# Mutating a minibinder against a Burkholderia aldehyde dehydrogenase family protein

The target was an aldehyde dehydrogenase family protein from Burkholderia.

Target sequence, possibly a single domain: MSTVLKPIPASDVRHEALRIDGQRVWRDAVIDVRNPYDGALVGTVPKATLDDVRRAFAVARAYRPALTRHERAAILRRAADIVRSRTAEIAALITAEAGLCIKDSTYEAGRVADVLTFGAGEVLKDDGQIFSCDLTPHGKK

Starting binder sequence: HHDDEEEIIEAQLFKNLSAAVEEAKKSGSKLAARLLVQLISEAVEEFDPELGKVVESLLSLFL

This is the structural model for those sequences.
Amino acid sequence: MSTVLKPIPASDVRHEALRIDGQRVWRDAVIDVRNPYDGALVGTVPKATLDDVRRAFAVARAYRPALTRHERAAILRRAADIVRSRTAEIAALITAEAGLCIKDSTYEAGRVADVLTFGAGEVLKDDGQIFSCDLTPHGKK
Amino acid sequence: HHDDEEEIIEAQLFKNLSAAVEEAKKSGSKLAARLLVQLISEAVEEFDPELGKVVESLLSLFL
Repeated sequence: MSTVLKPIPASDVRHEALRIDGQRVWRDAVIDVRNPYDGALVGTVPKATLDDVRRAFAVARAYRPALTRHERAAILRRAADIVRSRTAEIAALITAEAGLCIKDSTYEAGRVADVLTFGAGEVLKDDGQIFSCDLTPHGKK
Repeated sequence: HHDDEEEIIEAQLFKNLSAAVEEAKKSGSKLAARLLVQLISEAVEEFDPELGKVVESLLSLFL
């Protein structure tokens, strides 16, 4: 039996907003995200304006650091755990918009969690130790 | 208050969070990267809500 292919319903298309300072910011100017095999619209992502960029950096400049190295490592491990719990959902989005097979998309989603786990170990290292491992050219010390 | 060490530590956290988002972007996956920014921001918010806003604001711009 042949299967009739149907267009993706408009209600399933993901329309994204910017997220600046804890608020969603909707823009009419968007980039379409399409499946590379059939051209179907998967979603839209907003085009940030220059003022959006300036506002986001103002948010970052206003923040006063308060976290220890241990707390930063805990954040990265928590993020890795959340990503691992959502691997199937992330992989499905990668397949829909990038056209990778689900096996390759699942691998990519797992690598994201691995990067976060590696980062947790990295932030516990002494900054002086990092410089001693040739991260900085000799003439720059 | 002496902030130099804390600023270096914060930059290292942001670098590692950004690296995870950039890993997702290697496949060209804008929607997956935005989901990841949301999930990462939720993890950050559990520890420091204001830092969660910073991470979300900066990471969501470049997707």

Every structure and binding outcome here was predicted by computation, not measured.

## D4N and R34H

Binder D4 had no stable target contact, while R34, in helix 3, lay against target E16, V45 and P46. With both mutated, computed binding went up. H34 kept the same partners and N4 found none, so the contacts did not explain the gain. Both mutations were carried forward in the best design so far.

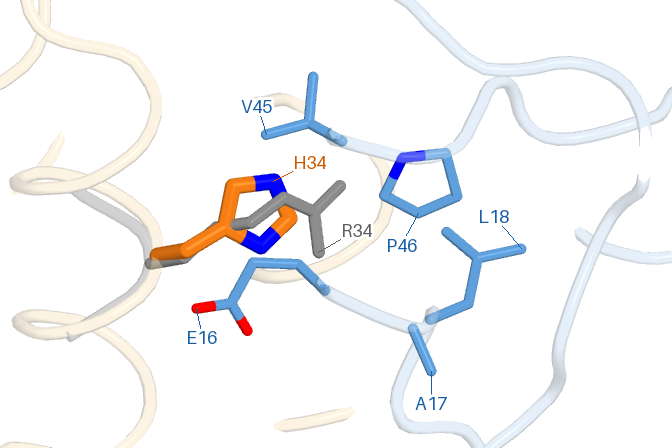
R34H near target E16, V45 and P46, with the old side chain gray, the new one orange and target residues blue. The close-ups each come from a single predicted structure, whose polar contacts are dashed; the text follows the consensus of the predictions, so the two can differ.

## E10L and E50D

Binder E10 touched target P65 and formed a salt bridge with target R72; binder E50 rested on target Y63. The design scored about level with the best so far, and neither mutation was kept. L10 made no lasting contact, while D50 stayed on the tyrosine. The salt bridge appeared dispensable.

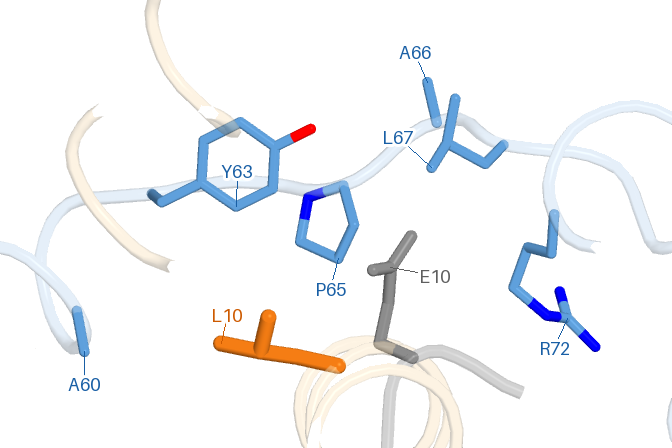
E10L beside target P65, L67 and R72.

## N4I, L13D, A20E and A43D

In binder helix 2, L13 packed against target R72, I75 and L76, and A20 against target L116. Binder A43 met target R78 and A79, while N4 was free. The modelled interaction got much weaker, and the design was dropped.

I4 remained free. D13, E20 and D43 formed salt bridges with target R72, R111 and R78, respectively, but D13 lost both hydrophobic partners. The ion pairs probably could not repay the cost of placing charges against nonpolar surface.

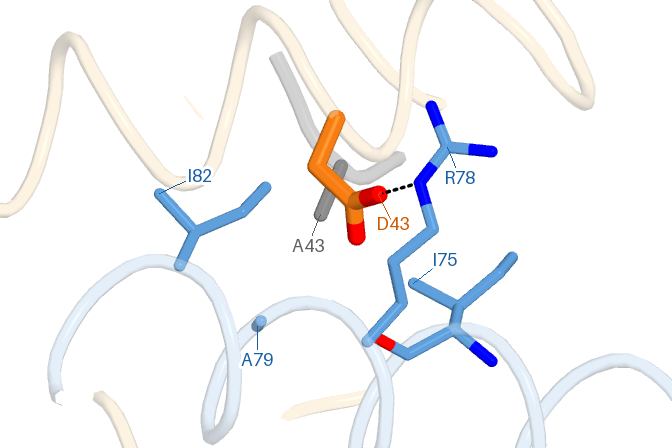
A43D among target I75, R78, A79 and I82.

## E5M, A32F, L36V and E46I

Binder E5 and E46 formed salt bridges with target R69 and R78, while binder A32 and L36 touched target I94 and V112, respectively. Computed binding hardly moved, and the mutations were not kept.

Both bridges disappeared, although M5 reached target I130 and F32 spread across target I90, I94, A109 and V112. V36 and I46 retained their neighbors. Added packing may have offset the losses.

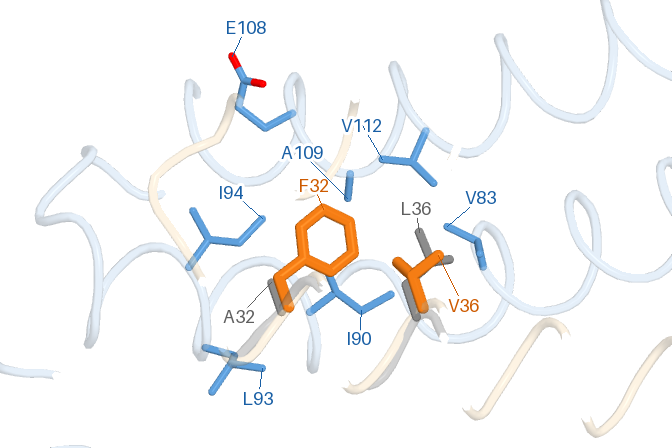
A32F and L36V near target I90, I94, A109 and V112.

## I8L and E50Q

Binder I8 had no regular partner, and E50 leaned on target Y63. The modelled interaction stayed about as strong, leaving the best design so far in place. L8 was also unengaged and Q50 still met the tyrosine, suggesting that this contact needed no negative charge.

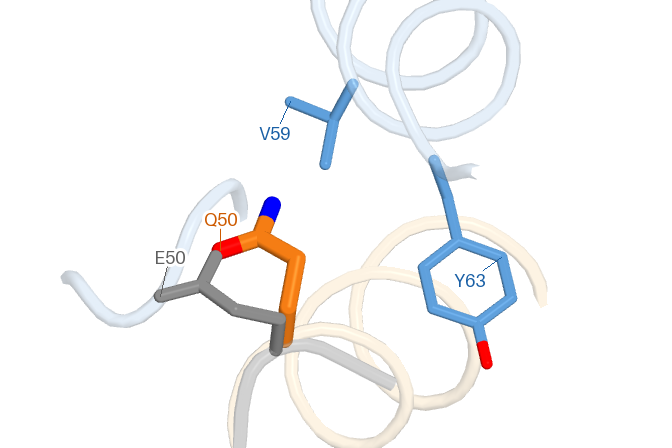
E50Q beside target V59 and Y63.

## N4Q, L13W, K53F and E56D

Binder L13 sat against target R72, I75 and L76, whereas N4 lacked a partner. In binder helix 4, K53 touched target D21 and G22, and E56 paired with target R19. This design was predicted to bind far more weakly and was discarded.

Q4 stayed free, F53 kept its neighbors and D56 lost the salt bridge. W13 retained the leucine's partners and added a hydrogen bond to the target R72 backbone. Tryptophan may have been too bulky, but the contacts did not clearly explain so large a fall.

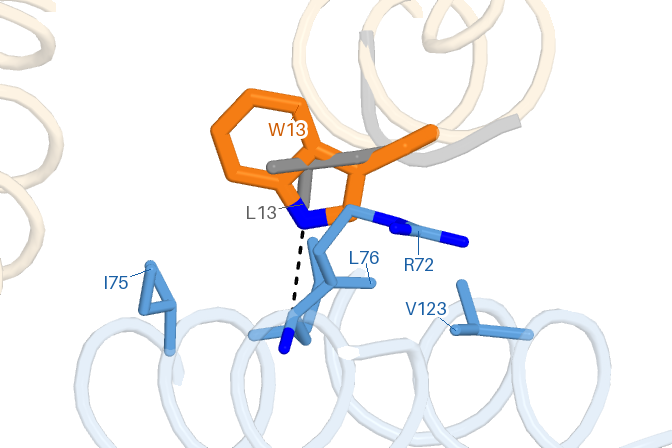
L13W among target R72, I75, L76 and V123.

## L13E, E46M, F47S and L51V

Alongside L13 on its hydrophobic patch, these mutations replaced binder E46, paired with target R78; F47, against target A74, I75 and R78; and L51, against target Y63 and L67. Computed binding went down, and none was retained.

E13 touched target P65 and R72 but lost I75 and L76. M46 gave up the salt bridge, S47 left target A74 while hydrogen bonding to R78, and V51 kept its partners. Reduced hydrophobic packing was a plausible cause.

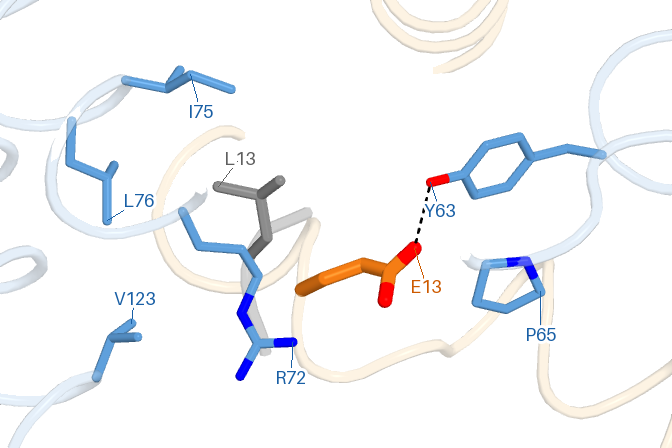
L13E near target P65, R72, I75 and L76.

## K30R and L36K

In binder helix 3, K30 touched target V45 and made a backbone hydrogen bond to target E97, while L36 contacted target V112. The design scored far below the best so far and was set aside.

R30 preserved its contacts and added target I31 and V33. K36 lay against target I90 and V112. A charge between those nonpolar side chains seemed the likelier problem, although neither mutation was tested alone.

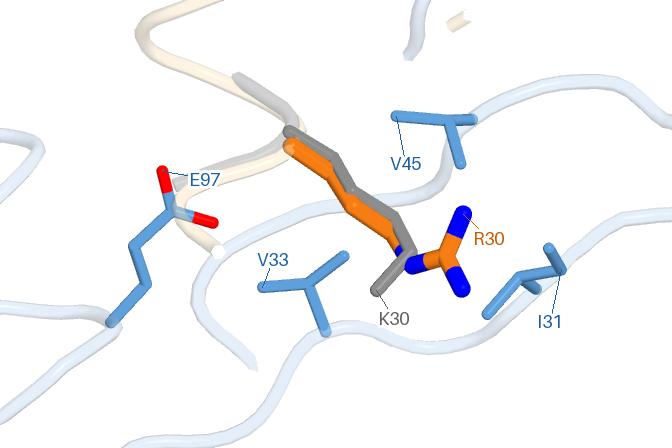
K30R with target I31, V33, V45 and E97.

## E5R, L13E, A32L and Q38R

Binder E5 paired with target R69, L13 covered target R72, I75 and L76, A32 touched target I94, and Q38 grazed target R19. Computed binding went down sharply, so the mutations were dropped.

R5 lost the salt bridge, L32 added target I90, and E13 held only target R72. R38 paired with target E16 but approached the positive target R14 and R19. Losing the leucine's packing again looked costly, perhaps compounded by charge repulsion.

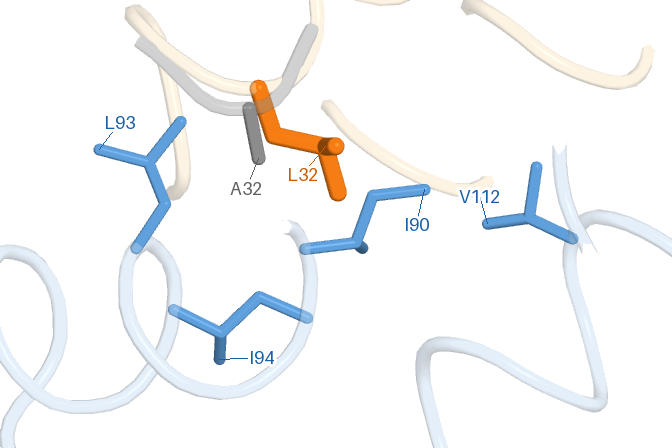
A32L among target I90, L93, I94 and V112.

## I9K and L36A

Binder I9 rested on target R72, and binder L36 on target V112. Predicted binding was essentially unchanged, and neither mutation was adopted. K9 sat near the like charges of target R69 and R72, while A36 had no stable contact. The leucine at binder position 36 thus seemed expendable, suggesting that lysine there had introduced a penalty of its own.

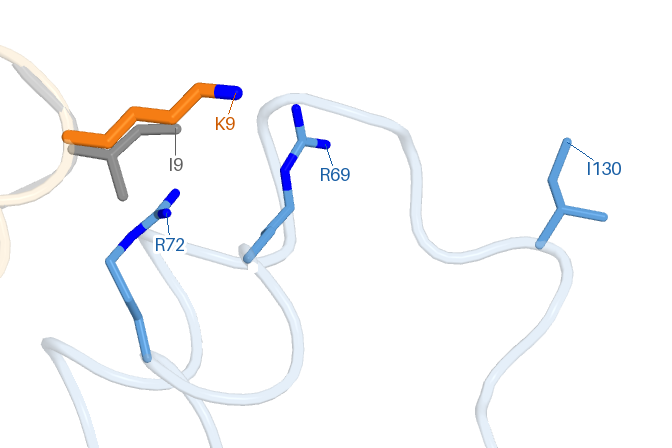
I9K near target R69, R72 and I130.

## E10A and E56V

Binder E10 and E56 formed salt bridges with target R72 and R19, respectively. Their replacement scored about the same as the best design so far, which stood. A10 touched target P65 and V56 touched target R19, with both bridges gone. These pairs may have contributed little, as is common when water competes for the charges.

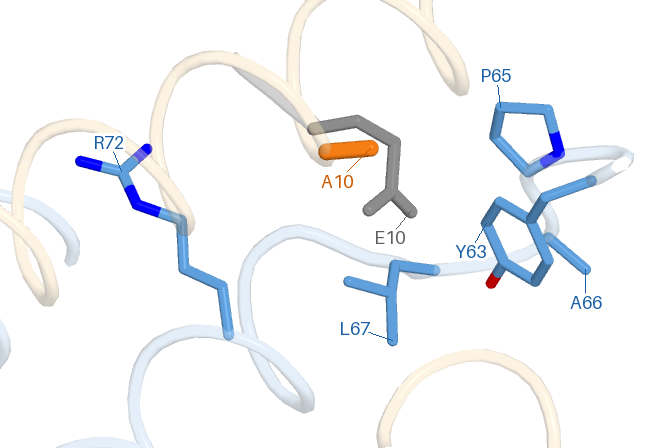
E10A beside target P65, L67 and R72.

## E5D, L31D, S60T and L61D

Binder L31 nestled among target R14, V33, V42, G43 and L93, and binder L61 lay on target V53 and A56. Binder E5 paired with target R69, while S60 brushed target L18 and R19. The modelled interaction got weaker, and the design was dropped.

The binder shifted on the target. D31 sat close to the negative target E97, D61 only skimmed target A48, and D5 and T60 had no stable partners. Exchanging packed leucines for acids probably loosened both sites.

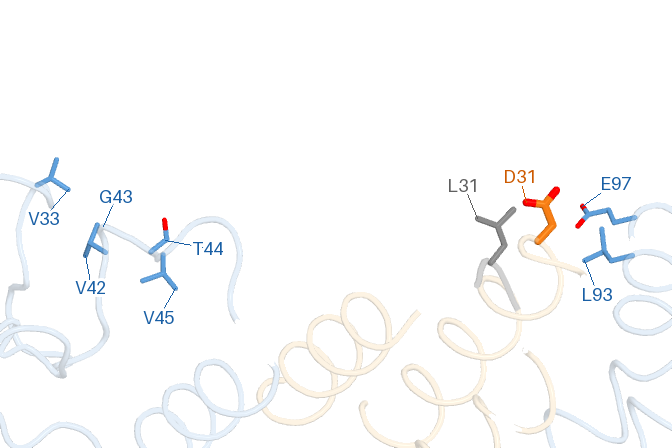
L31D among target V33, V42, L93 and E97.

## A19V and L51R

Binder A19 scarcely reached target V115, while L51, in helix 4, packed against target Y63 and L67. The design was predicted to bind more weakly and was not kept. V19 now packed against target V115, which binder E23 no longer touched, and R51 kept the leucine's neighbors. Either crowding near the valine or charge at a hydrophobic site could have been responsible.

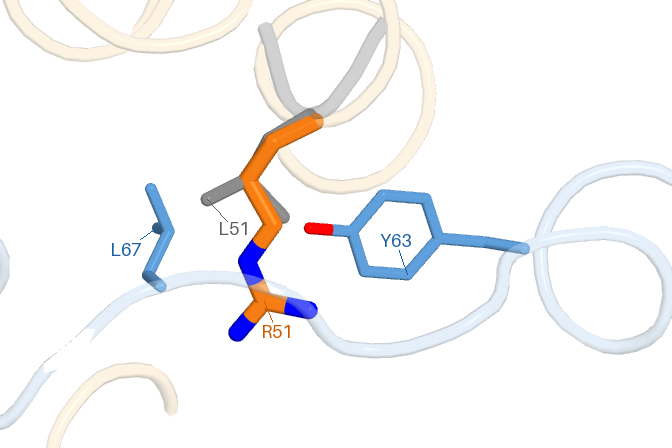
L51R beside target Y63 and L67.

## Q38T and L61F

Binder Q38 lightly touched target R19, and binder L61 contacted target V53 and A56. Computed binding went down, and both mutations were discarded. T38 remained marginal, F61 added target A48, and binder H34 lost target P46. The larger ring may have fitted less well, though the contacts left the cause uncertain.

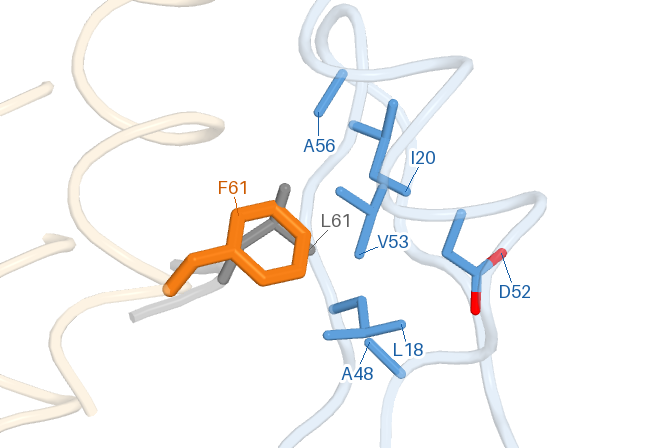
L61F near target A48, V53 and A56.

## N16Y, S29H, H34R and V54I

Binder N16 touched target L76 and G119, and loop residue S29 hydrogen bonded to target E97. Binder H34 met target E16, V45 and P46, and V54 met target V59, A60 and Y63. The modelled interaction changed little, so nothing was carried forward.

Y16 added target F118, E122 and V123, and H29 bonded to target E108 instead. R34 kept the same partners, while I54 lost target V59. Gains and losses may have cancelled.

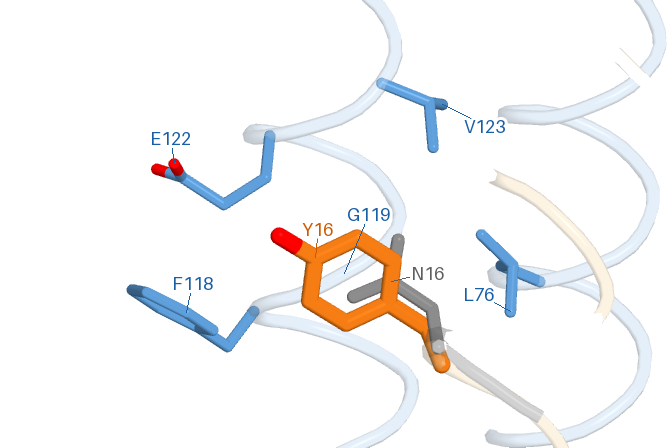
N16Y among target L76, F118, G119, E122 and V123.

## N16D and E23R

Binder N16 lay against target L76 and G119, while E23 paired with target R111 close to the negative target E108. Computed binding held roughly steady, and the best design so far remained. D16 formed a salt bridge with target R72. R23 paired with target E108 but sat near target R111, apparently trading one mix of attraction and repulsion for another.

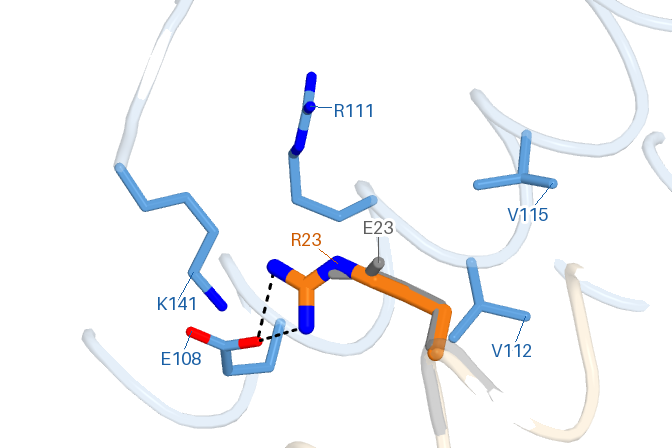
E23R near target E108, R111, V112 and V115.

## H1W, S29K, L31W and A32T

Binder H1 was free, S29 touched target I94 and E97, L31 occupied the site around target V33, V42 and L93, and A32 met target I94. The design scored far below the best so far and was abandoned.

W1 stayed free, and K29 and T32 hydrogen bonded to target E97. W31 gained target E16 but lost target G43 and L93, suggesting that its ring could not settle where leucine had. The neighboring mutations may also have contributed.

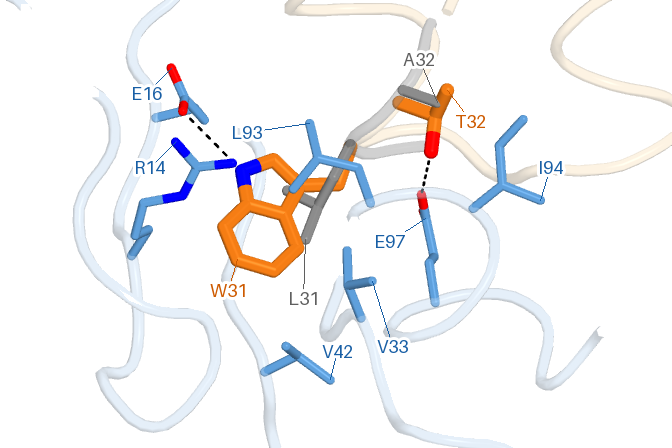
L31W and A32T with target E16, V33, V42, L93, I94 and E97.

## E5Y, I9V, Q12S and E56D

Binder E5 and E56 paired with target R69 and R19, I9 touched target R72, and Q12 grazed target V123. The design was predicted to bind about as tightly as the best so far and was not adopted.

Y5 and V9 had no lasting contacts, S12 hydrogen bonded to target R72, and D56 kept its salt bridge. Tolerance of E56D here pointed toward L13W or K53F in the earlier design that shared it.

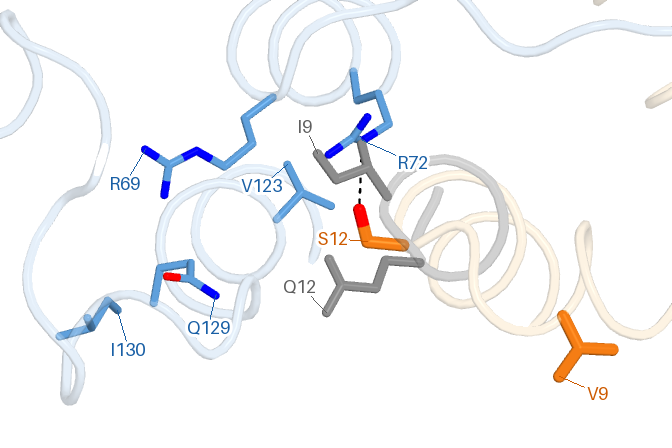
Q12S and I9V near target R69, R72 and V123.

## E5A, Q12K, K30P and L51Y

Binder E5 paired with target R69, Q12 brushed target V123, K30 contacted target V45 and E97, and L51 lay on target Y63 and L67. The modelled interaction got stronger, and all four mutations were kept.

A5 packed against target F57, K12 formed a salt bridge with target D126, P30 met target V33, and Y51 kept the leucine's partners. Binder N4 now hydrogen bonded to the backbone of target A60, R61 and Y63. Helix 1 may have settled more favorably, and proline may have suited the start of helix 3, but no mutation could be credited alone.

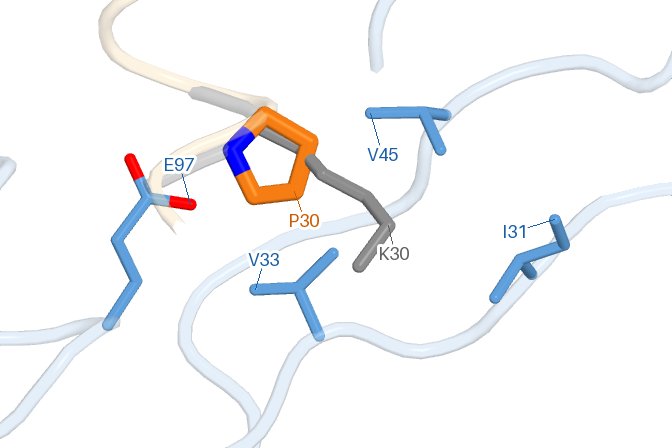
K30P beside target I31, V33, V45 and E97.

## D4N, E5A, Q12K, K30P, R34H and L51Y together

The best design overall carried these six mutations. It was predicted to bind more tightly than the starting binder, with a confidently modelled interface.

Final sequence: HHDNAEEIIEAKLFKNLSAAVEEAKKSGSPLAAHLLVQLISEAVEEFDPEYGKVVESLLSLFL

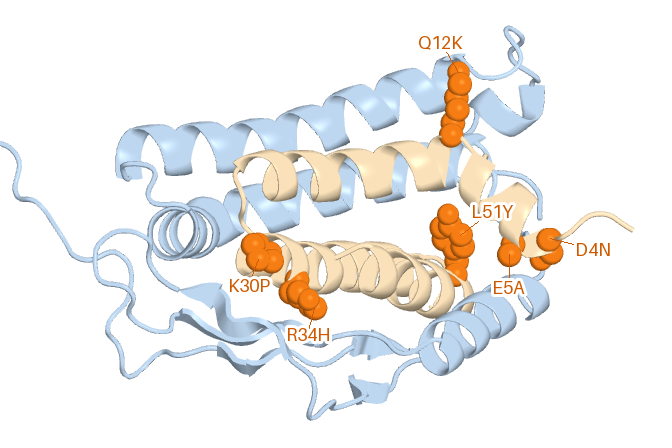
The final complex, with the target pale blue, the binder pale orange and side chains that differ from the start as orange spheres.

## What the predictions favored

The predictions favored leucine at binder position 13, against target I75 and L76, and at position 31, against target V33, V42 and L93. Every design with an acid or tryptophan at either position scored lower, though always alongside other mutations. More tentatively, they favored binder L61 against target V53 and A56, binder F47 against target I75, and a large uncharged residue, leucine or tyrosine, at binder position 51.

Around this hydrophobic core, the preferred binder combination included N4 for backbone hydrogen bonds, a small A5, a positive K12 facing target D126, and P30 and H34 in helix 3. Binder position 36 tolerated smaller nonpolar residues, and positions 9, 10, 50 and 56 accepted varied replacements. The main things to avoid were charges on the target's nonpolar patches and oversized rings at the key leucines, even when they brought new contacts.